# Substitutions in a nanobody against endoribonuclease YbeY

Target, endoribonuclease YbeY from a candidate division WOR-3 bacterium: MKIRVIEYGKVKLSPTFKKRIKNLLESLLRKENHRLEELNVIFTTDNRVKRINKTFLGKNKPTDVLSFNLDAVGEIYISVDTARKKAKEYGFDAEYEMARYCIHGLLHIIGYDHKDKSKASLMEKKEEEYLALWRNS

Starting nanobody, numbered sequentially: EVQLVESGGGVVQPGGSLRLSCAASGSLSDVFRMAWYRQAPGKQRELVALITKFGGTSSADSVKGRFTISRVNAKDTVYLQMNSLRPEDTALYYCYMLDFTETDVDFYWGQGTLVTVSS

Computed backbone of the complex, before any changes:
């Protein structure tokens, strides 16, 4: 299984952040007993995420994270622009917000969703669990 | 604009094999994802198999173990090897490309090649 953290476009991430994200997502997959052969986490711009969202989901709306379960391949697209904007707006650390998006995306790939109150509560609990791992790493 | 041209479709008996080709008018070396989709009569278009820039592949459960996607960047061509063909594999097969350029995200579809599996 190979996890890649990819910068696409005019996006810069610290080497430390990229390593932490890779380690976090490896731990998440292990704890959830989920197997992927390849996971690509693409950090990019709002415009690129919007175009991917339109093409694959038929939605022309901004979004912070997109995830695709392609069976043995997982893909997560993260808008760095949105993460930085929301972090500034709410006083959060931008890297924390990006980690939140990665966790959210990978949980969707694994099969969590928020289609009803029970499922949403479970997914939120899992997100908080893995965010705690991020904070302590 | 990149053009995708599929070939290799035809009529084949159950249990037979076919190899589909998708030739691109431009380089595939940095293309993020190539895929084959199919659309059977009266059905929605569905993903058959994909290959990423990094060589990872995935395929639909209905074709696992029978169909293999591959790419040869030197020839700007993507292949779908179809073995142990069944009547339910009858469909129009489309090549698809997702290209991440410096300025944009580009998506291309081929015109399709027909595969008919019948006794």

All structures and binding changes here come from computational prediction, not measurement.

## Round 1: F54R

Is F54R a binding gain, a loss or neutral?

Prediction: A loss, so the starting design remains the template. In the binder's CDR2, Phe54 rests against target Arg4, Ile6, Glu38 and Asn40. Arginine yields no reliable pose, perhaps because it trades a flat ring for positive charge near target Arg4.

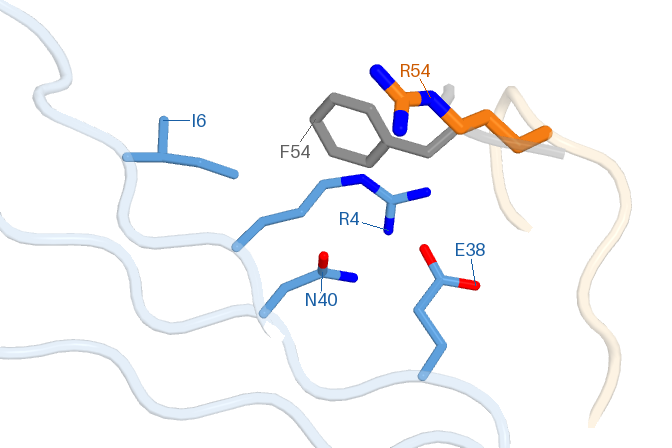
F54R, with the old side chain gray, the new one orange, and target Arg4, Ile6, Glu38 and Asn40 blue. Throughout, dashed lines are the polar contacts of just the one model drawn; the text goes by what most predictions agree on, which may be fewer bonds.

## Round 2: S58K

Any binding benefit from S58K?

Prediction: None; it is a liability. CDR2 Ser58 touches target Leu70 and hydrogen-bonds to its backbone. With lysine the binder's placement becomes uncertain, possibly for lack of room.

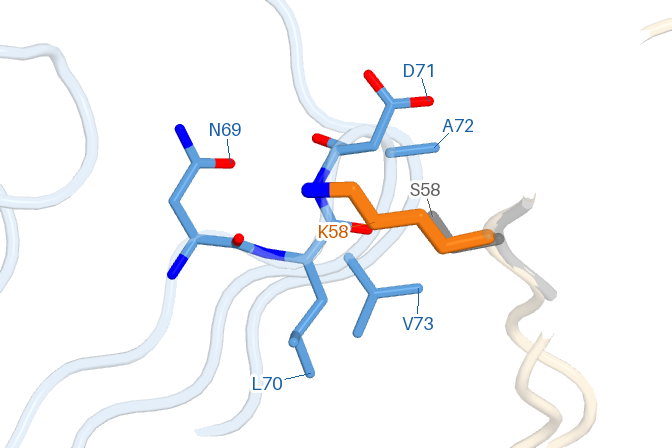
S58K overlaid on the template's pose, near target Leu70, Asp71 and Val73.

## Round 3: E102Y

Does E102Y make this a weaker binder?

Prediction: Not weaker, just about equivalent, and the template stays. Either residue at this CDR3 position hydrogen-bonds to target Arg48 through the binder's backbone, which may explain the tolerance.

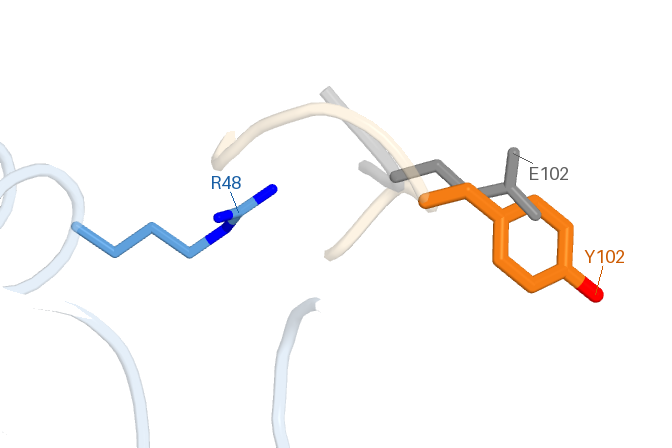
E102Y beside target Arg48.

## Round 4: S58I

Does S58I outperform the template?

Prediction: No, it underperforms. Isoleucine lacks the hydroxyl that serine offers the backbone of target Leu70, and its branched bulk may crowd the site. No convincing complex emerges.

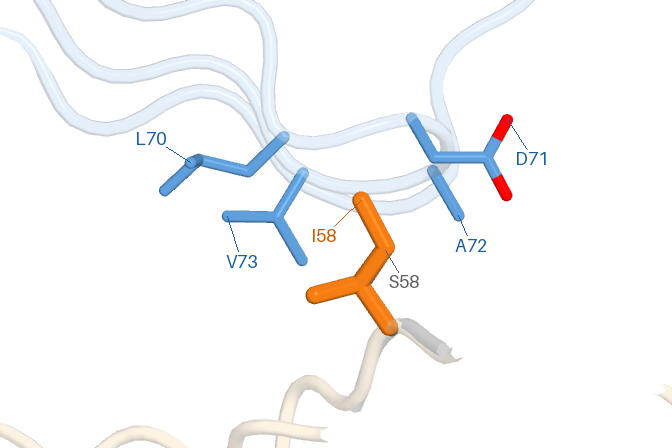
S58I overlaid on the template's pose, near target Leu70, Asp71, Ala72 and Val73.

## Round 5: F54K

Gain, loss or neutral for F54K?

Prediction: A loss, with no dependable pose. Like arginine, lysine is flexible and positive, and seems a poor replacement for a ring lying across target Arg4, Ile6, Glu38 and Asn40.

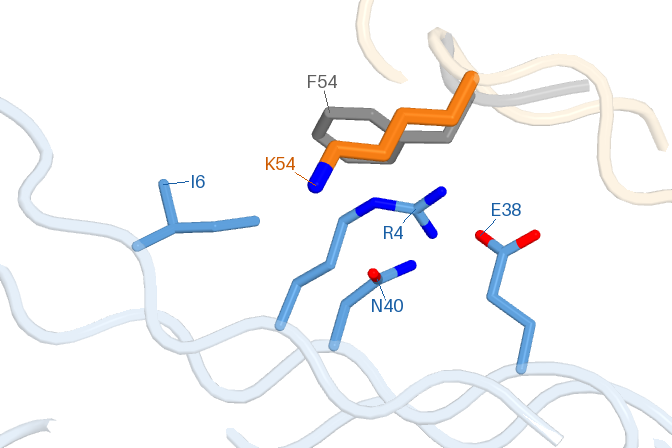
F54K overlaid on the template's pose, with target Arg4, Ile6, Glu38 and Asn40.

## Round 6: F100V

Does F100V bring any benefit?

Prediction: None; it hurts. CDR3 Phe100 nestles against target Tyr8 and Tyr77. Valine is probably too short to span these aromatic rings, and the docking becomes uncertain.

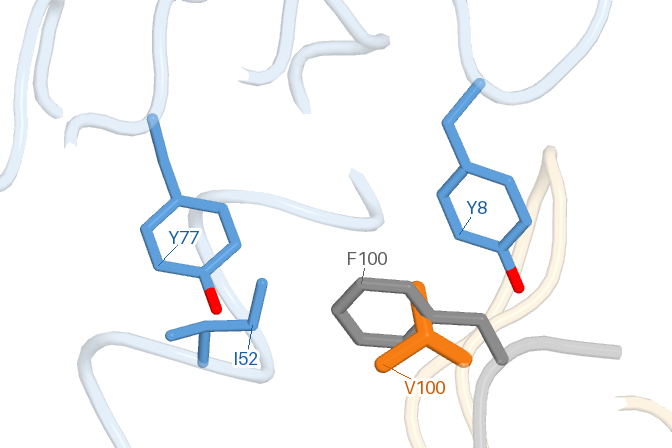
F100V overlaid on the template's pose, with target Tyr8, Ile52 and Tyr77.

## Round 7: G56H

Might G56H weaken binding?

Prediction: Yes, it makes a weaker binder. The backbone of CDR2 Gly56 hydrogen-bonds to target Glu38. Histidine leaves the pose unresolved, perhaps by crowding the site or straining a turn suited to glycine.

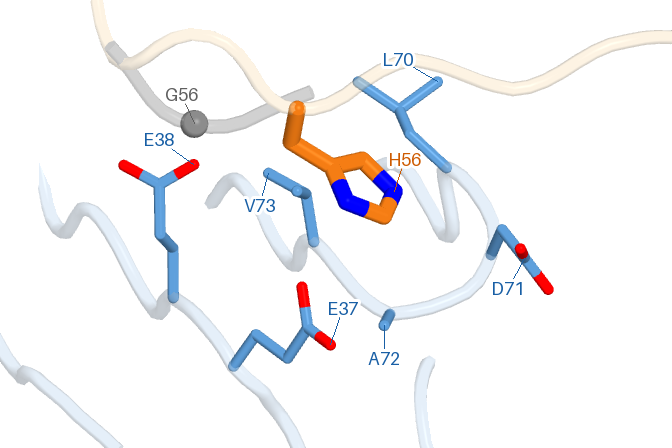
G56H near target Glu37, Glu38, Leu70 and Asp71.

## Round 8: S58L

Is it fair to say S58L beats the template?

Prediction: No, it falls short. Leucine might seem a good partner for target Leu70, but it cannot make serine's hydrogen bond and gives no trustworthy pose. Larger side chains, charged or greasy, appear unwelcome here.

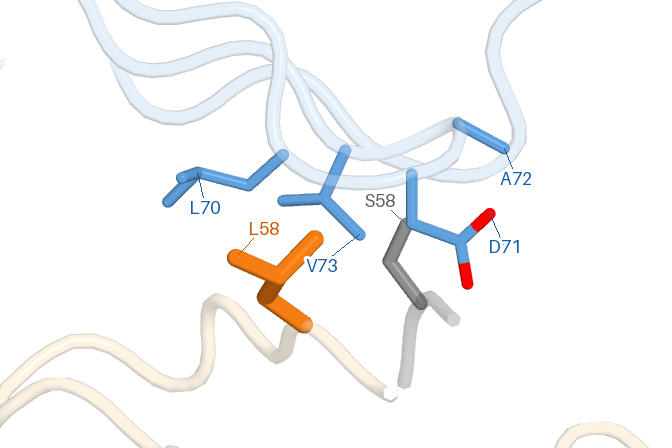
S58L near target Leu70, Asp71, Ala72 and Val73.

## Round 9: D104E

Does D104E count as a gain, a loss or neutral?

Prediction: A loss. CDR3 Asp104 lies against target Arg51 in a salt bridge, while its backbone bonds to target Tyr8. Glutamate keeps the charge yet cannot be placed reliably, suggesting that length matters.

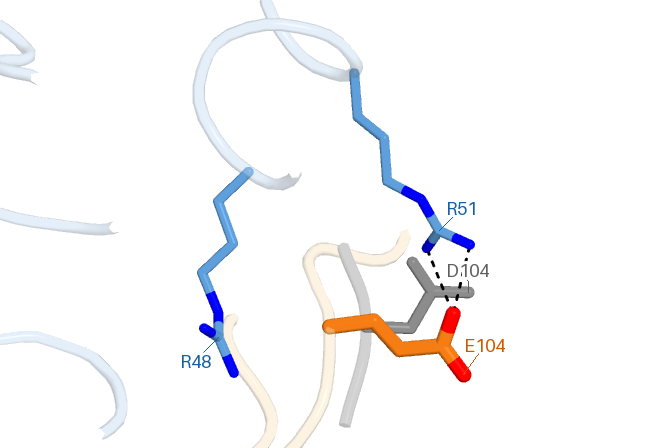
D104E with target Arg48 and Arg51.

## Round 10: F32V

Any advantage to F32V?

Prediction: None; it is a setback. CDR1 Phe32 covers Ile6, Asn40 and Ile42 on the target's strands. Valine presumably covers too little of this surface, and no clear binding mode results.

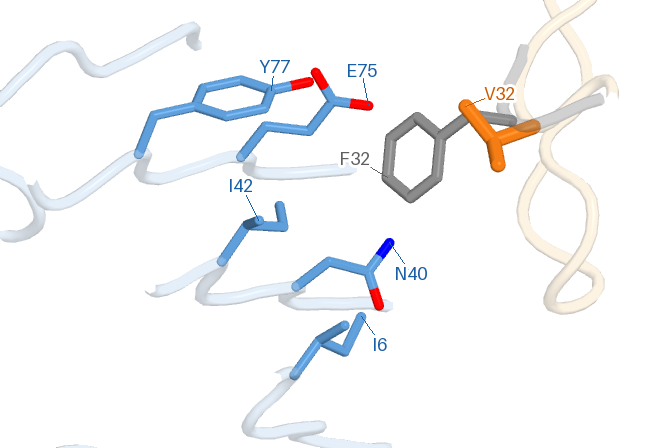
F32V overlaid on the template's pose, with target Ile6, Asn40 and Ile42.

## Round 11: E102P

Would E102P make the binder weaker?

Prediction: Not weaker; stronger, in fact, and it becomes the template. The backbone bond to target Arg48 survives. Binder Val105 now also reaches target Ile52, and binder Asp106 forms a salt bridge with target Arg51. Unlike tyrosine, proline restricts the backbone, which may hold CDR3 in a favorable shape.

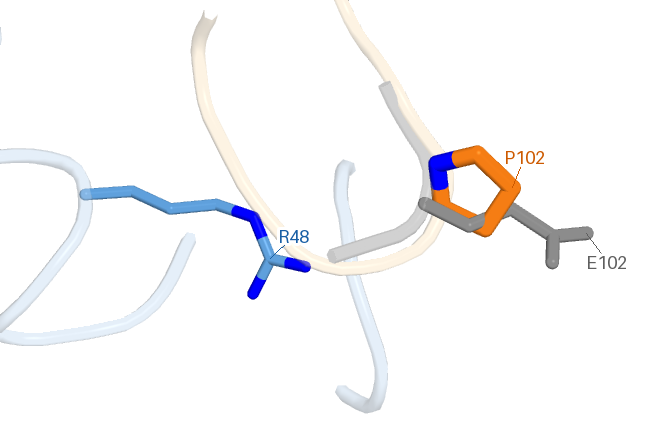
E102P beside target Arg48.

## Round 12: S59F

Does S59F do better than the new template?

Prediction: No, it does worse. Neither residue at this CDR2 position keeps steady contact with the target. Binder Asp106 loses its salt bridge to target Arg51, but local contacts do not explain why.

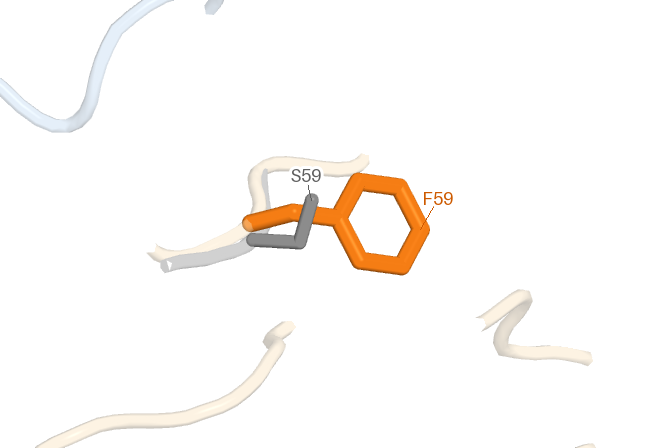
S59F, with no target residue near enough to draw.

## Round 13: F107E

Is F107E a gain, a loss or neutral?

Prediction: A large loss. CDR3 Phe107 lies against target Arg51, Ile52, Thr55 and Phe56. Glutamate still touches Thr55 and pairs with Arg51, but the pose shifts. Binder Asp30 and Phe32 meet target Tyr8, Phe32 leaves target Ile6 and Asn40, and binder Thr52 loses its hydrogen bond to target Glu38. A salt bridge apparently cannot replace the ring's packing.

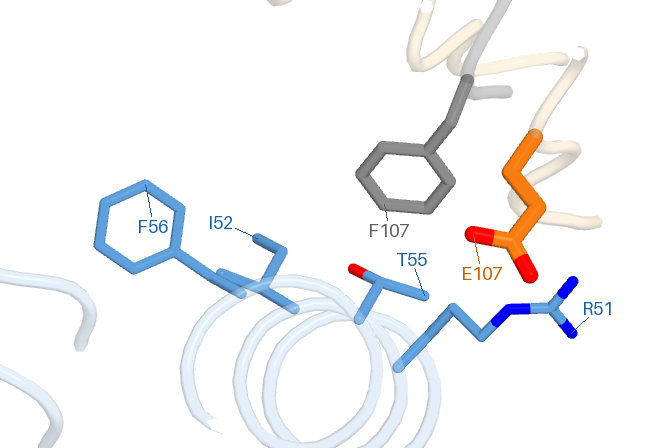
F107E with target Arg51, Ile52, Thr55 and Phe56.

## Round 14: D106E

Any binding benefit from D106E?

Prediction: Yes, a modelled benefit, and it joins E102P in the template. This CDR3 position keeps its salt bridge to target Arg51, while binder Val105 gains a backbone hydrogen bond to target Tyr8. The longer acid may give the loop slack to settle.

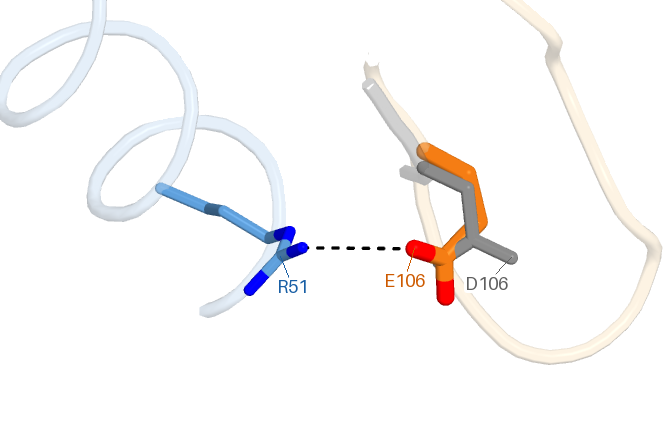
D106E beside target Arg51.

## Round 15: F32P

Could F32P weaken the binder?

Prediction: Yes, greatly, leaving no credible pose. Proline removes the ring that meets target Ile6, Asn40 and Ile42, and may also distort CDR1.

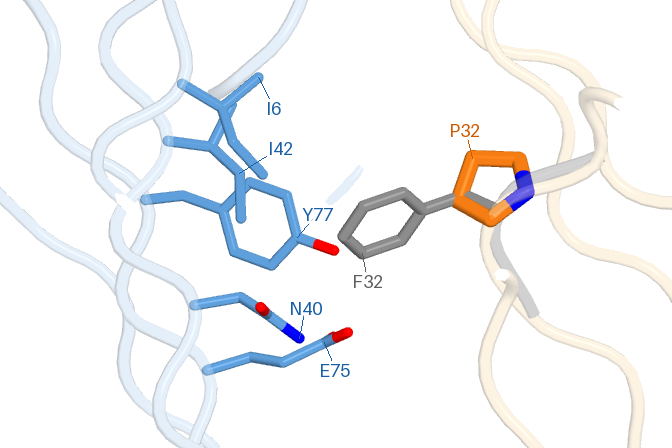
F32P near target Ile6, Asn40 and Ile42.

## Round 16: F54L

Does F54L outperform the template?

Prediction: No, it falls far behind, with its docking in doubt. Leucine is hydrophobic and uncharged, so charge alone cannot explain the losses at this position. The target patch of Arg4, Ile6, Glu38 and Asn40 seems to need a broad, flat ring.

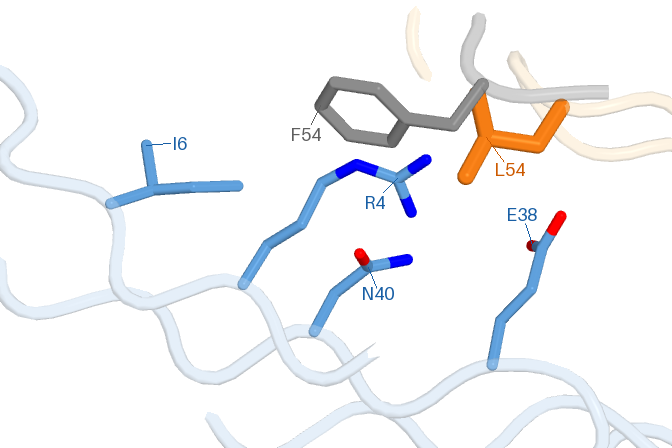
F54L with target Arg4, Ile6, Glu38 and Asn40.

## Round 17: F32V

On the current template, is F32V a gain, a loss or neutral?

Prediction: A large loss. Valine touches target Tyr8 instead of Ile6, Asn40 and Ile42. Binder Asp30 and Lys53 gain hydrogen bonds to Tyr8, while binder Thr101 and Asp104 lose their backbone bonds to it, as does binder Thr103 to target Arg48. The ring may therefore help keep CDR3 aligned.

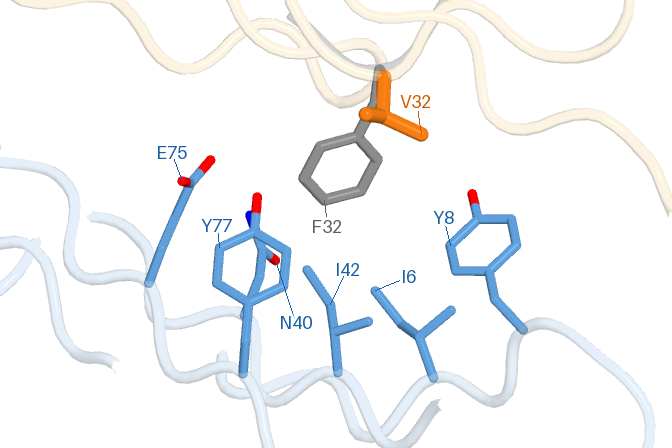
F32V with target Ile6, Tyr8, Asn40 and Ile42.

## Round 18: S58G

Does S58G offer any benefit?

Prediction: Yes, a large one, and it enters the template. Glycine gives up the hydrogen bond to target Leu70 and only grazes Leu70, Asp71 and Val73. Binder Arg33 and Leu47 now meet target Phe68, binder Phe32 trades target Ile6 and Ile42 for Glu75, and binder Tyr96 leaves target Phe56. Since lysine, isoleucine and leucine all fare worse, room to approach probably matters more than serine's bond.

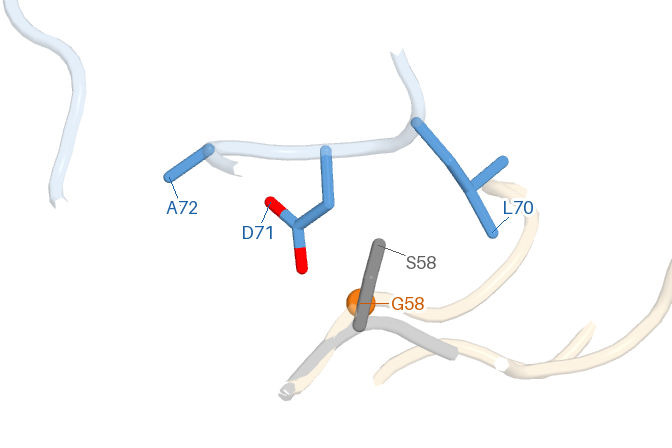
S58G beside target Leu70, Asp71 and Ala72.

## What does YbeY want from a binder?

The best design is E102P+D106E+S58G, with a confidently modelled interface and far better predicted binding than the start.

Its sequence: EVQLVESGGGVVQPGGSLRLSCAASGSLSDVFRMAWYRQAPGKQRELVALITKFGGTGSADSVKGRFTISRVNAKDTVYLQMNSLRPEDTALYYCYMLDFTPTDVEFYWGQGTLVTVSS

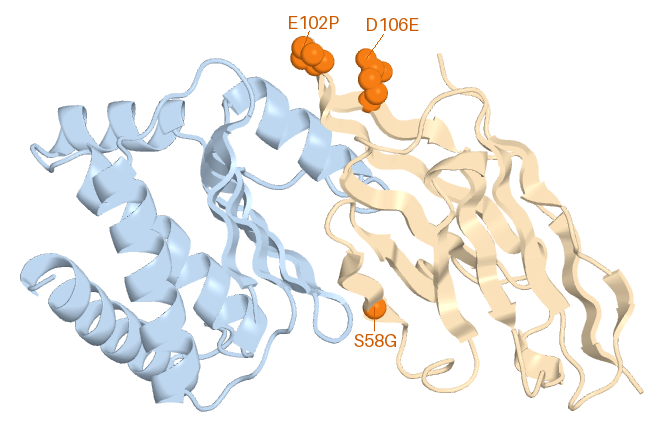
The final complex, with the target pale blue, the binder pale orange and the substituted side chains as orange spheres.

The predictions favor aromatic rings at binder positions 32, 54 and 100, against the target's strands, and at 107, against the helix bearing Thr55. In CDR2 they favor glycine at 56, beside target Glu38, and at 58, beside target Leu70.

In CDR3 they favor proline at 102, apparently supporting a loop whose backbone bonds to target Tyr8, Arg48 and Arg51. The acids near Arg51 differ in preferred length: aspartate at 104, glutamate at 106, although the latter's salt bridge is not among the final design's contacts.

They disfavor bulk at binder positions 56, 58 and 59, and trading the interface rings for smaller or charged side chains, even when a new salt bridge results.